Redesigning a nanobody against muconolactone delta-isomerase

The nanobody covered a patch of muconolactone delta-isomerase from Actinomycetota made of one helix and two loops, where proline, valine, leucine and tryptophan lay among charged side chains. All structures here were computer models, and the binding outcomes were predicted from them rather than measured.

Target sequence: MEFLVRTENTLPPDTPDDVRESLRKGERERAMQLRESGILKRLWRVPGRNATIGLYEAADPAELHDALVSLPMWKWMDITVEALATHPQEKAP

Starting binder: EVKLVESGGGLVQPGGSLRLSCAASGRTDSIDYMGWYRQTPGKQRDLVAGILESGTTTYGDSVKGRFTISRDNTKNTVYLQMNSLKPEDTAVYYCAAFGIDLVRRRVDSYWGQGTQVTVSS

The predicted pose of the binder on its target:
Amino acid sequence: MEFLVRTENTLPPDTPDDVRESLRKGERERAMQLRESGILKRLWRVPGRNATIGLYEAADPAELHDALVSLPMWKWMDITVEALATHPQEKAP
Amino acid sequence: EVKLVESGGGLVQPGGSLRLSCAASGRTDSIDYMGWYRQTPGKQRDLVAGILESGTTTYGDSVKGRFTISRDNTKNTVYLQMNSLKPEDTAVYYCAAFGIDLVRRRVDSYWGQGTQVTVSS
Repeated sequence: MEFLVRTENTLPPDTPDDVRESLRKGERERAMQLRESGILKRLWRVPGRNATIGLYEAADPAELHDALVSLPMWKWMDITVEALATHPQEKAP
Repeated sequence: EVKLVESGGGLVQPGGSLRLSCAASGRTDSIDYMGWYRQTPGKQRDLVAGILESGTTTYGDSVKGRFTISRDNTKNTVYLQMNSLKPEDTAVYYCAAFGIDLVRRRVDSYWGQGTQVTVSS
């Protein structure tokens, strides 16, 4: 199953720079692992917002949830999920 | 509501090793990040090493490859193994913990009193 996941960062403005950079490093490292396992397919930055859209492929919503909560910034994200189904026009004849 | 106690500082010859410990007590479930910082007289505190709850580590450029931060979650303790010490590493080393509070939209910081590390012949 494919999911479009929008995440928006809600870290407080007074977060120290070194704490913020450490969180970004951890997020990047975990995201790389999710890419290698095939769960995270693609990421986009949303212009004008501290937000990211990701295309995820997971067996079910529970696997997606486990992937999302494994992100170091999980606790400070606003997350929306859109589950996707194959459009009839995308199926091979 | 979080207390940090450092130990392990002291005097060591160049090339020597020390291991610093930082024990956290109190509301330790509110801690998101712990780290070691150092300060020499007249300068700002610099990041030495940090560790996230997830286990991700970060190091200052001058200590990469020589220092290792680790965490024992069962004891709420963070360690700094310092190898190949140089006179330039002489400083007061502070343990710090940070908790990110979304409800209050602020970061709580907690600091130890510091432990002196001196590297000299």

Numbering is sequential along each chain and follows no antibody scheme. On the target's helix, binder Tyr37 and Leu47 met Asp18, binder Tyr33 and Leu52 covered Val19, Ser22 and Leu23, and binder Thr56 and Thr57 reached Lys25. The binder's CDR3 lay across target Thr10 to Pro16 and Trp76, while its Asp32 and Glu53 paired with target Lys75. Each candidate introduced replacements into the current lead, the best binder up to that point.

1. Following Tyr33His and Arg106Asn, the binder was predicted to hold the target less tightly. Tyr33 in CDR1 had rested on target Val19 and Ser22, whereas Arg106 in CDR3 only grazed target Pro12 and Asp14. The candidate could not be placed reliably. A smaller, more polar ring may have covered the valine poorly, but neither replacement was tested alone.

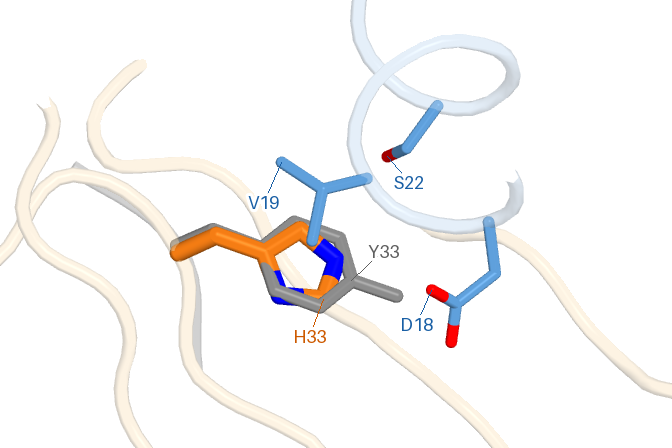
Tyr33His near target Asp18, Val19 and Ser22, with the old side chain gray, the new one orange and target residues blue. In every panel, a dashed line is a polar contact in that particular model; a bond that most other predictions lack is treated as absent in the text.

2. Thr57Asn with Val107Lys was predicted to leave binding about unchanged. Position 57 kept its backbone hydrogen bond to target Lys25. Lys107 gave up target Thr15 and Pro16 but reached Trp76 and formed a salt bridge with Asp14, while binder Glu53 lost its own salt bridge. Gains and losses may have cancelled, and as with every tie, the current lead stayed.

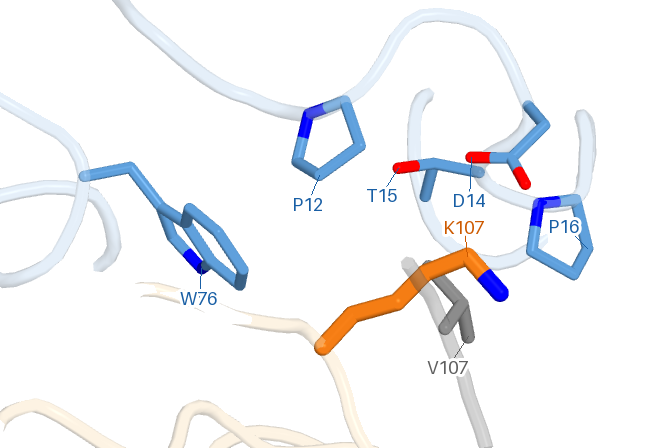
Val107Lys with target Pro12, Asp14, Thr15, Pro16 and Trp76.

3. For Phe98Leu with Val107Lys, predicted binding was greatly diminished, and no dependable arrangement emerged. Both original CDR3 residues had touched target Pro16, so changing them together may have removed too much nonpolar cover there.

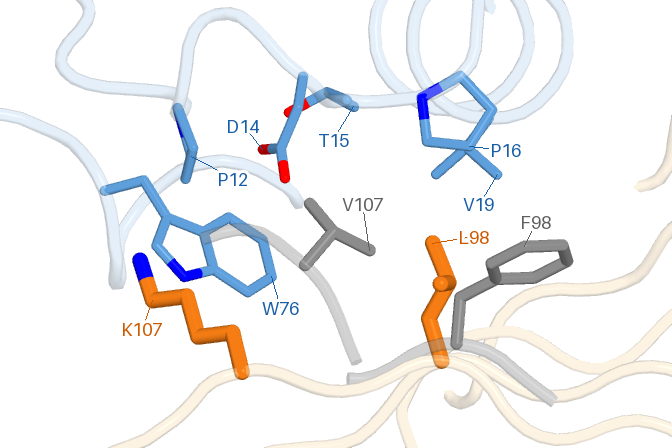
Phe98Leu and Val107Lys with target Pro12, Asp14, Pro16 and Val19.

4. With Ile100Tyr and Leu102Trp, modelled binding held steady. Ile100 in CDR3 had contacted target Leu11, Pro12 and Trp76, of which tyrosine kept only Trp76. Leu102 had touched target Thr10 and Trp76, but tryptophan found no lasting partner. The larger rings brought no net benefit, though a new hydrogen bond from binder Thr56 to target Glu29 may have offset some losses.

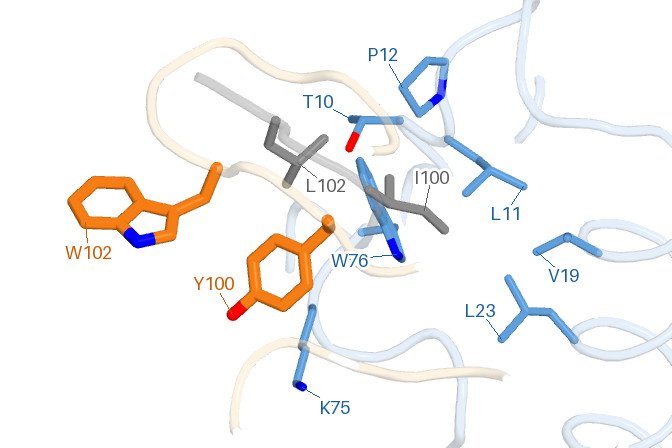
Ile100Tyr and Leu102Trp with target Thr10, Leu11, Pro12 and Trp76.

5. Thr56Ser and Arg106Thr gave a binder expected to be on par with the current lead. Ser56 in CDR2 exchanged packing against target Lys25 and Gly26 for a hydrogen bond to Glu29, and Thr106 made one to target Asp14. Exposed hydrogen bonds often add little, because water already satisfies the same groups.

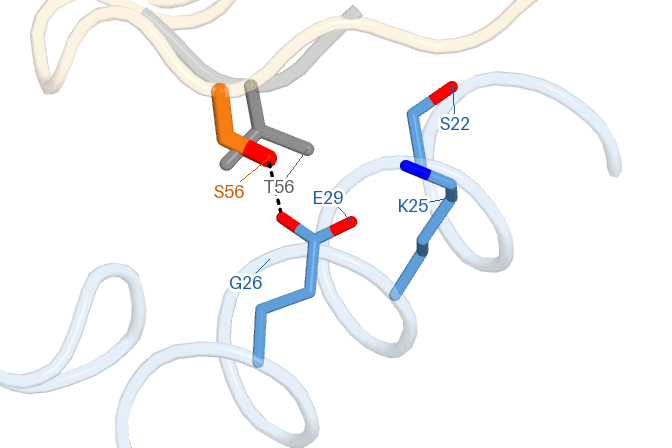
Thr56Ser with target Ser22, Lys25, Gly26 and Glu29.

6. Predicted engagement of the target by the Ser54Ala variant was essentially unchanged. This CDR2 serine had only brushed target Pro72, and alanine made no stable contact, so the hydroxyl apparently contributed little.

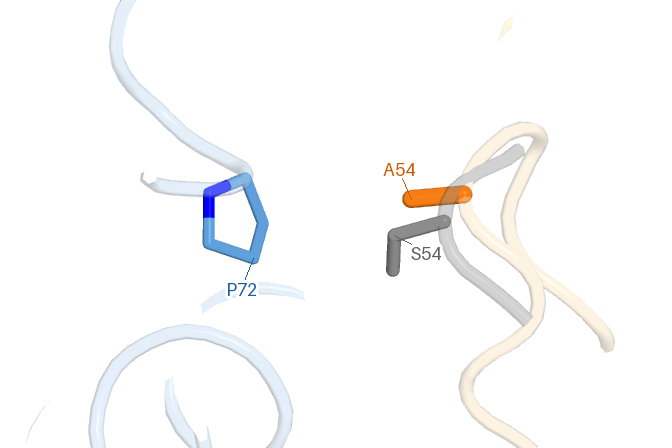
Ser54Ala with target Pro72.

7. Following Glu53Asp, the binder was expected to bind about as tightly as before. The shorter CDR2 side chain still formed the salt bridge with target Lys75, whose flexibility probably accommodated either acid.

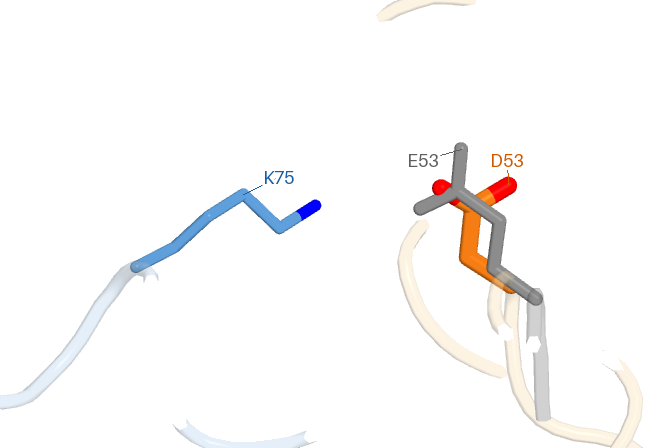
Glu53Asp with target Lys75.

8. Asp32Thr with Phe98Asp was predicted to weaken binding severely, and the modelling settled on no credible complex. Asp32 had paired with target Lys75 and leaned on Trp76, while Phe98 had covered target Pro16 and Val19. Losing a salt bridge and pressing a charge against nonpolar surface could both have been costly, in unknown proportions.

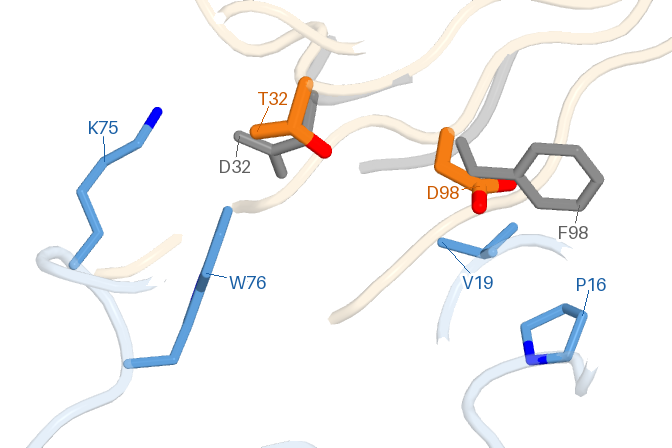
Asp32Thr and Phe98Asp with target Pro16, Val19, Lys75 and Trp76.

9. For Phe98Tyr with Arg106Thr, computed binding was preserved. Tyrosine covered target Pro16 and Val19 as phenylalanine had, suggesting room for a hydroxyl. Thr106 gained a hydrogen bond to target Asp14, while binder Val107 lost its backbone bond to that residue.

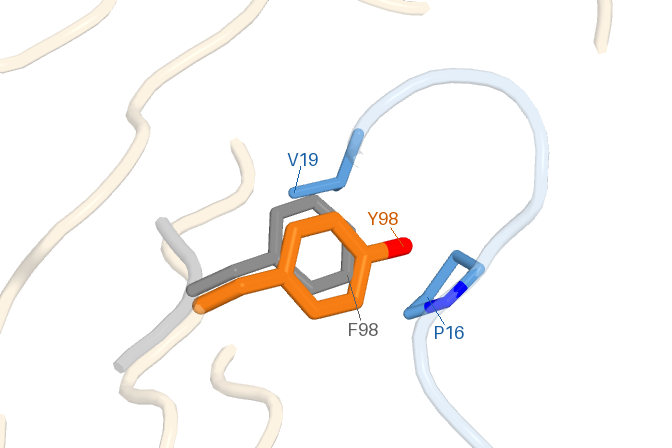
Phe98Tyr with target Pro16 and Val19.

10. With Phe98Leu alone, predicted binding stayed level. Leucine retained target Pro16, although it no longer reached Val19. Since Val107Lys had also been tolerated in candidate 2, the large drop in candidate 3 probably came from combining the two.

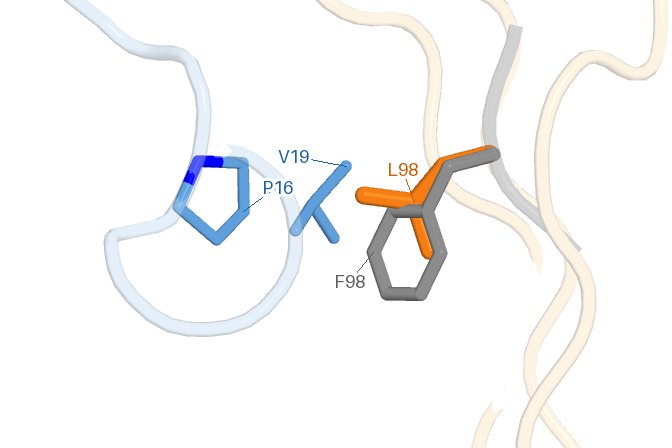
Phe98Leu with target Pro16 and Val19.

11. Leu52Tyr gave what was predicted to be a poorer binder. Leu52 in CDR2 had fitted against Ser22 and Leu23 on the target's helix. Tyrosine may have been too bulky there, but its placement was too uncertain to show this.

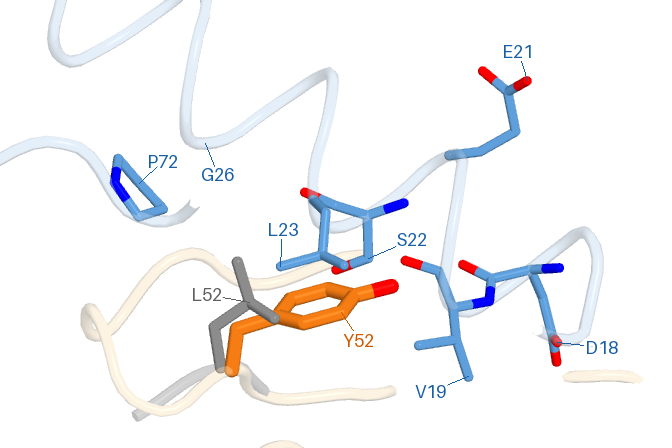
Leu52Tyr with target Val19, Ser22, Leu23, Gly26 and Pro72.

12. Modelled engagement by the Tyr33Phe variant strengthened, and it became the current lead. The ring still lay on target Val19 and Ser22, and binder Leu102 lost touch with target Thr10, so the contacts did not explain the gain. Possibly the hydroxyl had been shedding water without finding a partner in return.

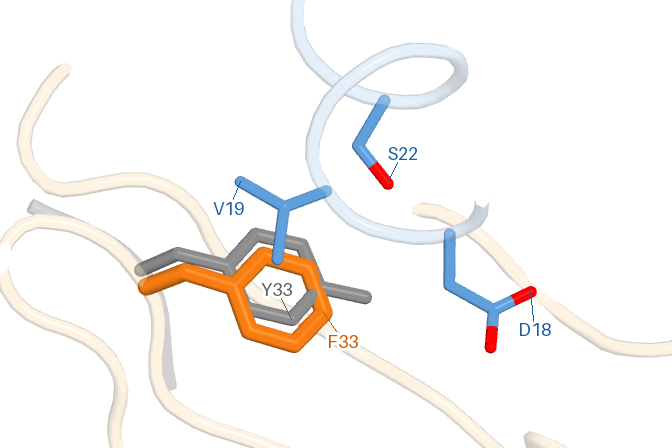
Tyr33Phe with target Asp18, Val19 and Ser22.

13. Following Leu52Met, the binder was predicted to bind far less tightly than the new lead. Methionine kept target Leu23 but lost Ser22, although binder Leu102 regained target Thr10. Together with the tyrosine result, this suggested that the helix suited leucine's compact, branched shape, and that hydrophobicity alone was not enough.

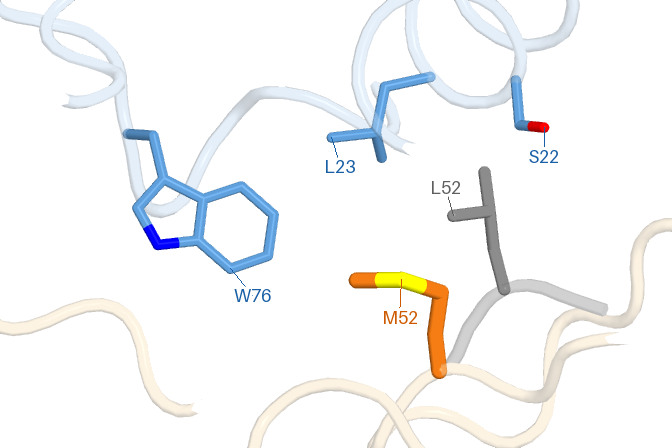
Leu52Met with target Ser22, Leu23 and Trp76.

14. Thr57Leu with Arg104Thr was predicted to strengthen binding, and both were carried forward. Position 57 kept its backbone bond to target Lys25, and position 104 had no lasting contact before or after. Elsewhere in CDR3, Leu102 reached target Lys75 and Arg105 hydrogen-bonded to target Thr10, while Ile100 left target Leu11 and Val107 lost its backbone bond to target Asp14. The benefit may have been indirect, and could not be assigned to either replacement.

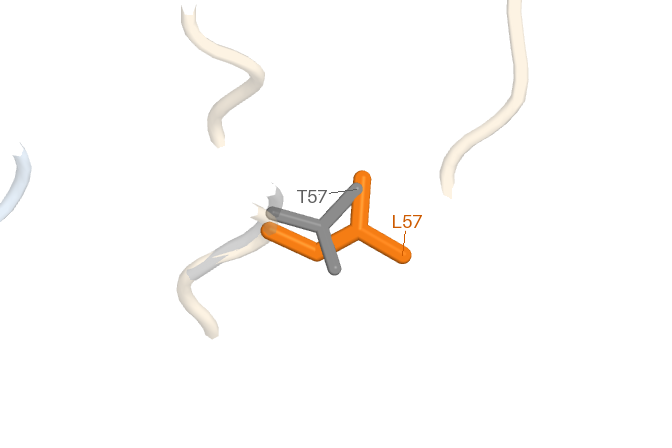
Thr57Leu, with no target residue near enough to be drawn.

15. For Leu102Pro with Arg105Lys, computed binding was enhanced, and the pair joined the current lead. Pro102 kept target Lys75 but released Trp76, and Lys105 traded the hydrogen bond to target Thr10 for packing against Thr10 and Pro12. Binder Ile100 gained contact with target Thr15 and a backbone hydrogen bond to Trp76. Proline restricts the backbone and may have steadied CDR3, though its effect was not isolated.

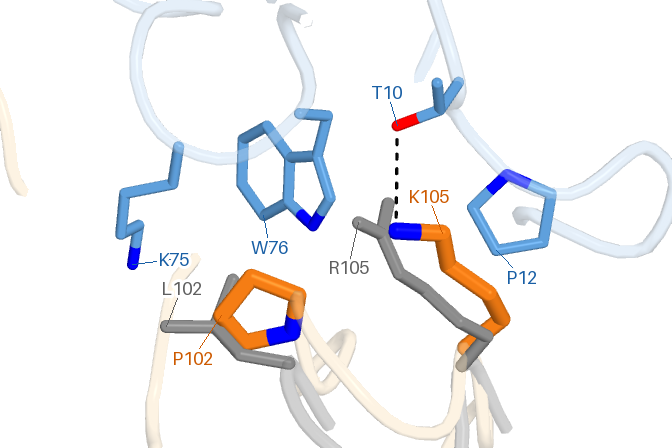
Leu102Pro and Arg105Lys with target Thr10, Pro12, Lys75 and Trp76.

16. With Thr58Phe and Ile100Leu, predicted binding weakened sharply. Thr58 in CDR2 had hydrogen-bonded to target Ser22, whereas phenylalanine lay against Gly26, Glu29 and Pro72. Leu100 touched target Lys75 and Trp76 but lost Pro12, Thr15 and the backbone bond. The whole binder shifted, pulling its Phe33 off the helix and breaking the hydrogen bond from its Tyr37 to target Asp18. The new contacts apparently could not repay these losses.

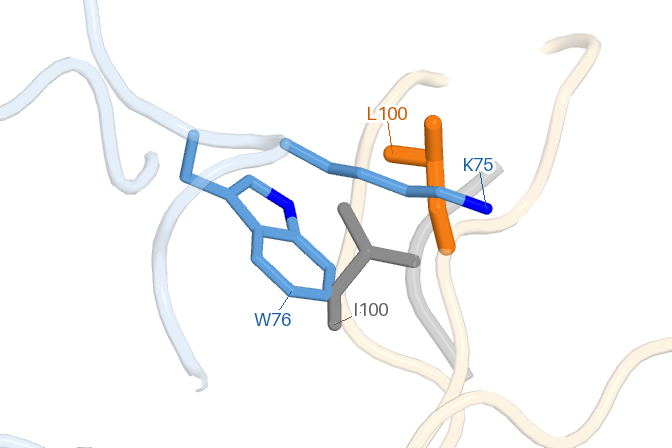
Ile100Leu with target Lys75 and Trp76.

17. Ile100Met gave a binder expected to be poorer than the current lead. Methionine likewise left target Pro12 and Thr15 for Lys75 and lost the backbone bond to Trp76, while binder Lys105 came away from target Thr10 and Pro12. Isoleucine, which branches next to the backbone, seemed better shaped to bridge the two target loops.

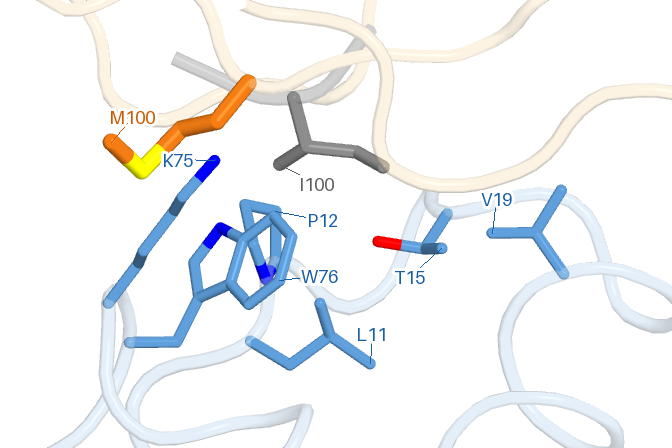
Ile100Met with target Pro12, Thr15, Lys75 and Trp76.

18. For the variant carrying Asp32Ile and Ile100Leu, predicted engagement waned. Ile32 in CDR1 still touched target Trp76 but could not form a salt bridge with Lys75, and Leu100 again lost target Pro12 and Thr15. Either replacement could have been responsible, and salt bridges from binder Glu53 and Arg106 to target Lys75 and Asp14, respectively, did not make up the difference.

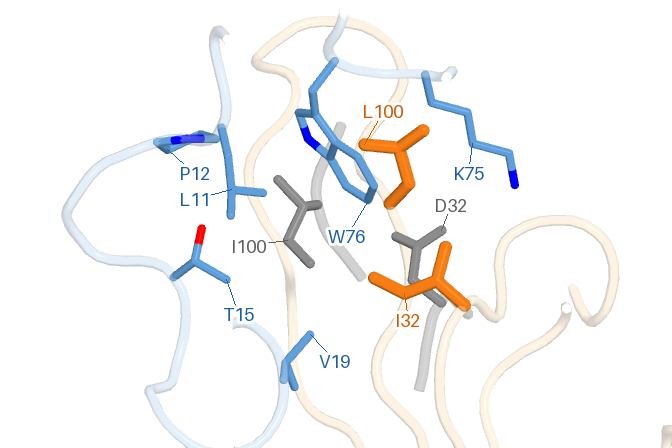
Asp32Ile and Ile100Leu with target Pro12, Thr15, Lys75 and Trp76.

The best design was candidate 15, carrying Tyr33Phe, Thr57Leu, Leu102Pro, Arg104Thr and Arg105Lys. It was predicted to bind far better than the starting nanobody, and its interface was modelled with confidence.

Final binder: EVKLVESGGGLVQPGGSLRLSCAASGRTDSIDFMGWYRQTPGKQRDLVAGILESGTLTYGDSVKGRFTISRDNTKNTVYLQMNSLKPEDTAVYYCAAFGIDPVTKRVDSYWGQGTQVTVSS

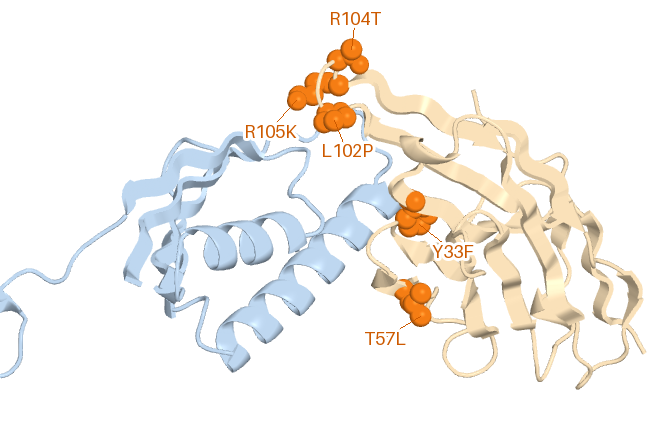
The final complex, with the target pale blue, the binder pale orange and the side chains that differ from the start as orange spheres.

Along the target's helix, the predictions favored phenylalanine at binder position 33 over Val19 and Ser22, and leucine at binder position 52 against Ser22 and Leu23. Binder Tyr37 and Thr58 supplied hydrogen bonds to target Asp18 and Ser22. Binder position 98 accepted phenylalanine, tyrosine or leucine over target Pro16.

Across the loops, they favored binder Ile100 spanning target Pro12, Thr15 and Trp76, with binder Val107 beside Pro16 and binder Asp32 facing Lys75. In the binder, Pro102 with Lys105, and Leu57 with Thr104, were supported only as pairs, and small changes at 53, 54 and 56 mattered little.

The predictions argued against tyrosine or methionine at binder position 52, methionine at 100, and Leu98 combined with Lys107. His33, Phe58, Asp98, Leu100 and removal of the acid at 32 were also suspect, though each was tried only alongside another replacement. Overall, the models preferred closely fitting nonpolar side chains to extra bulk or additional salt bridges.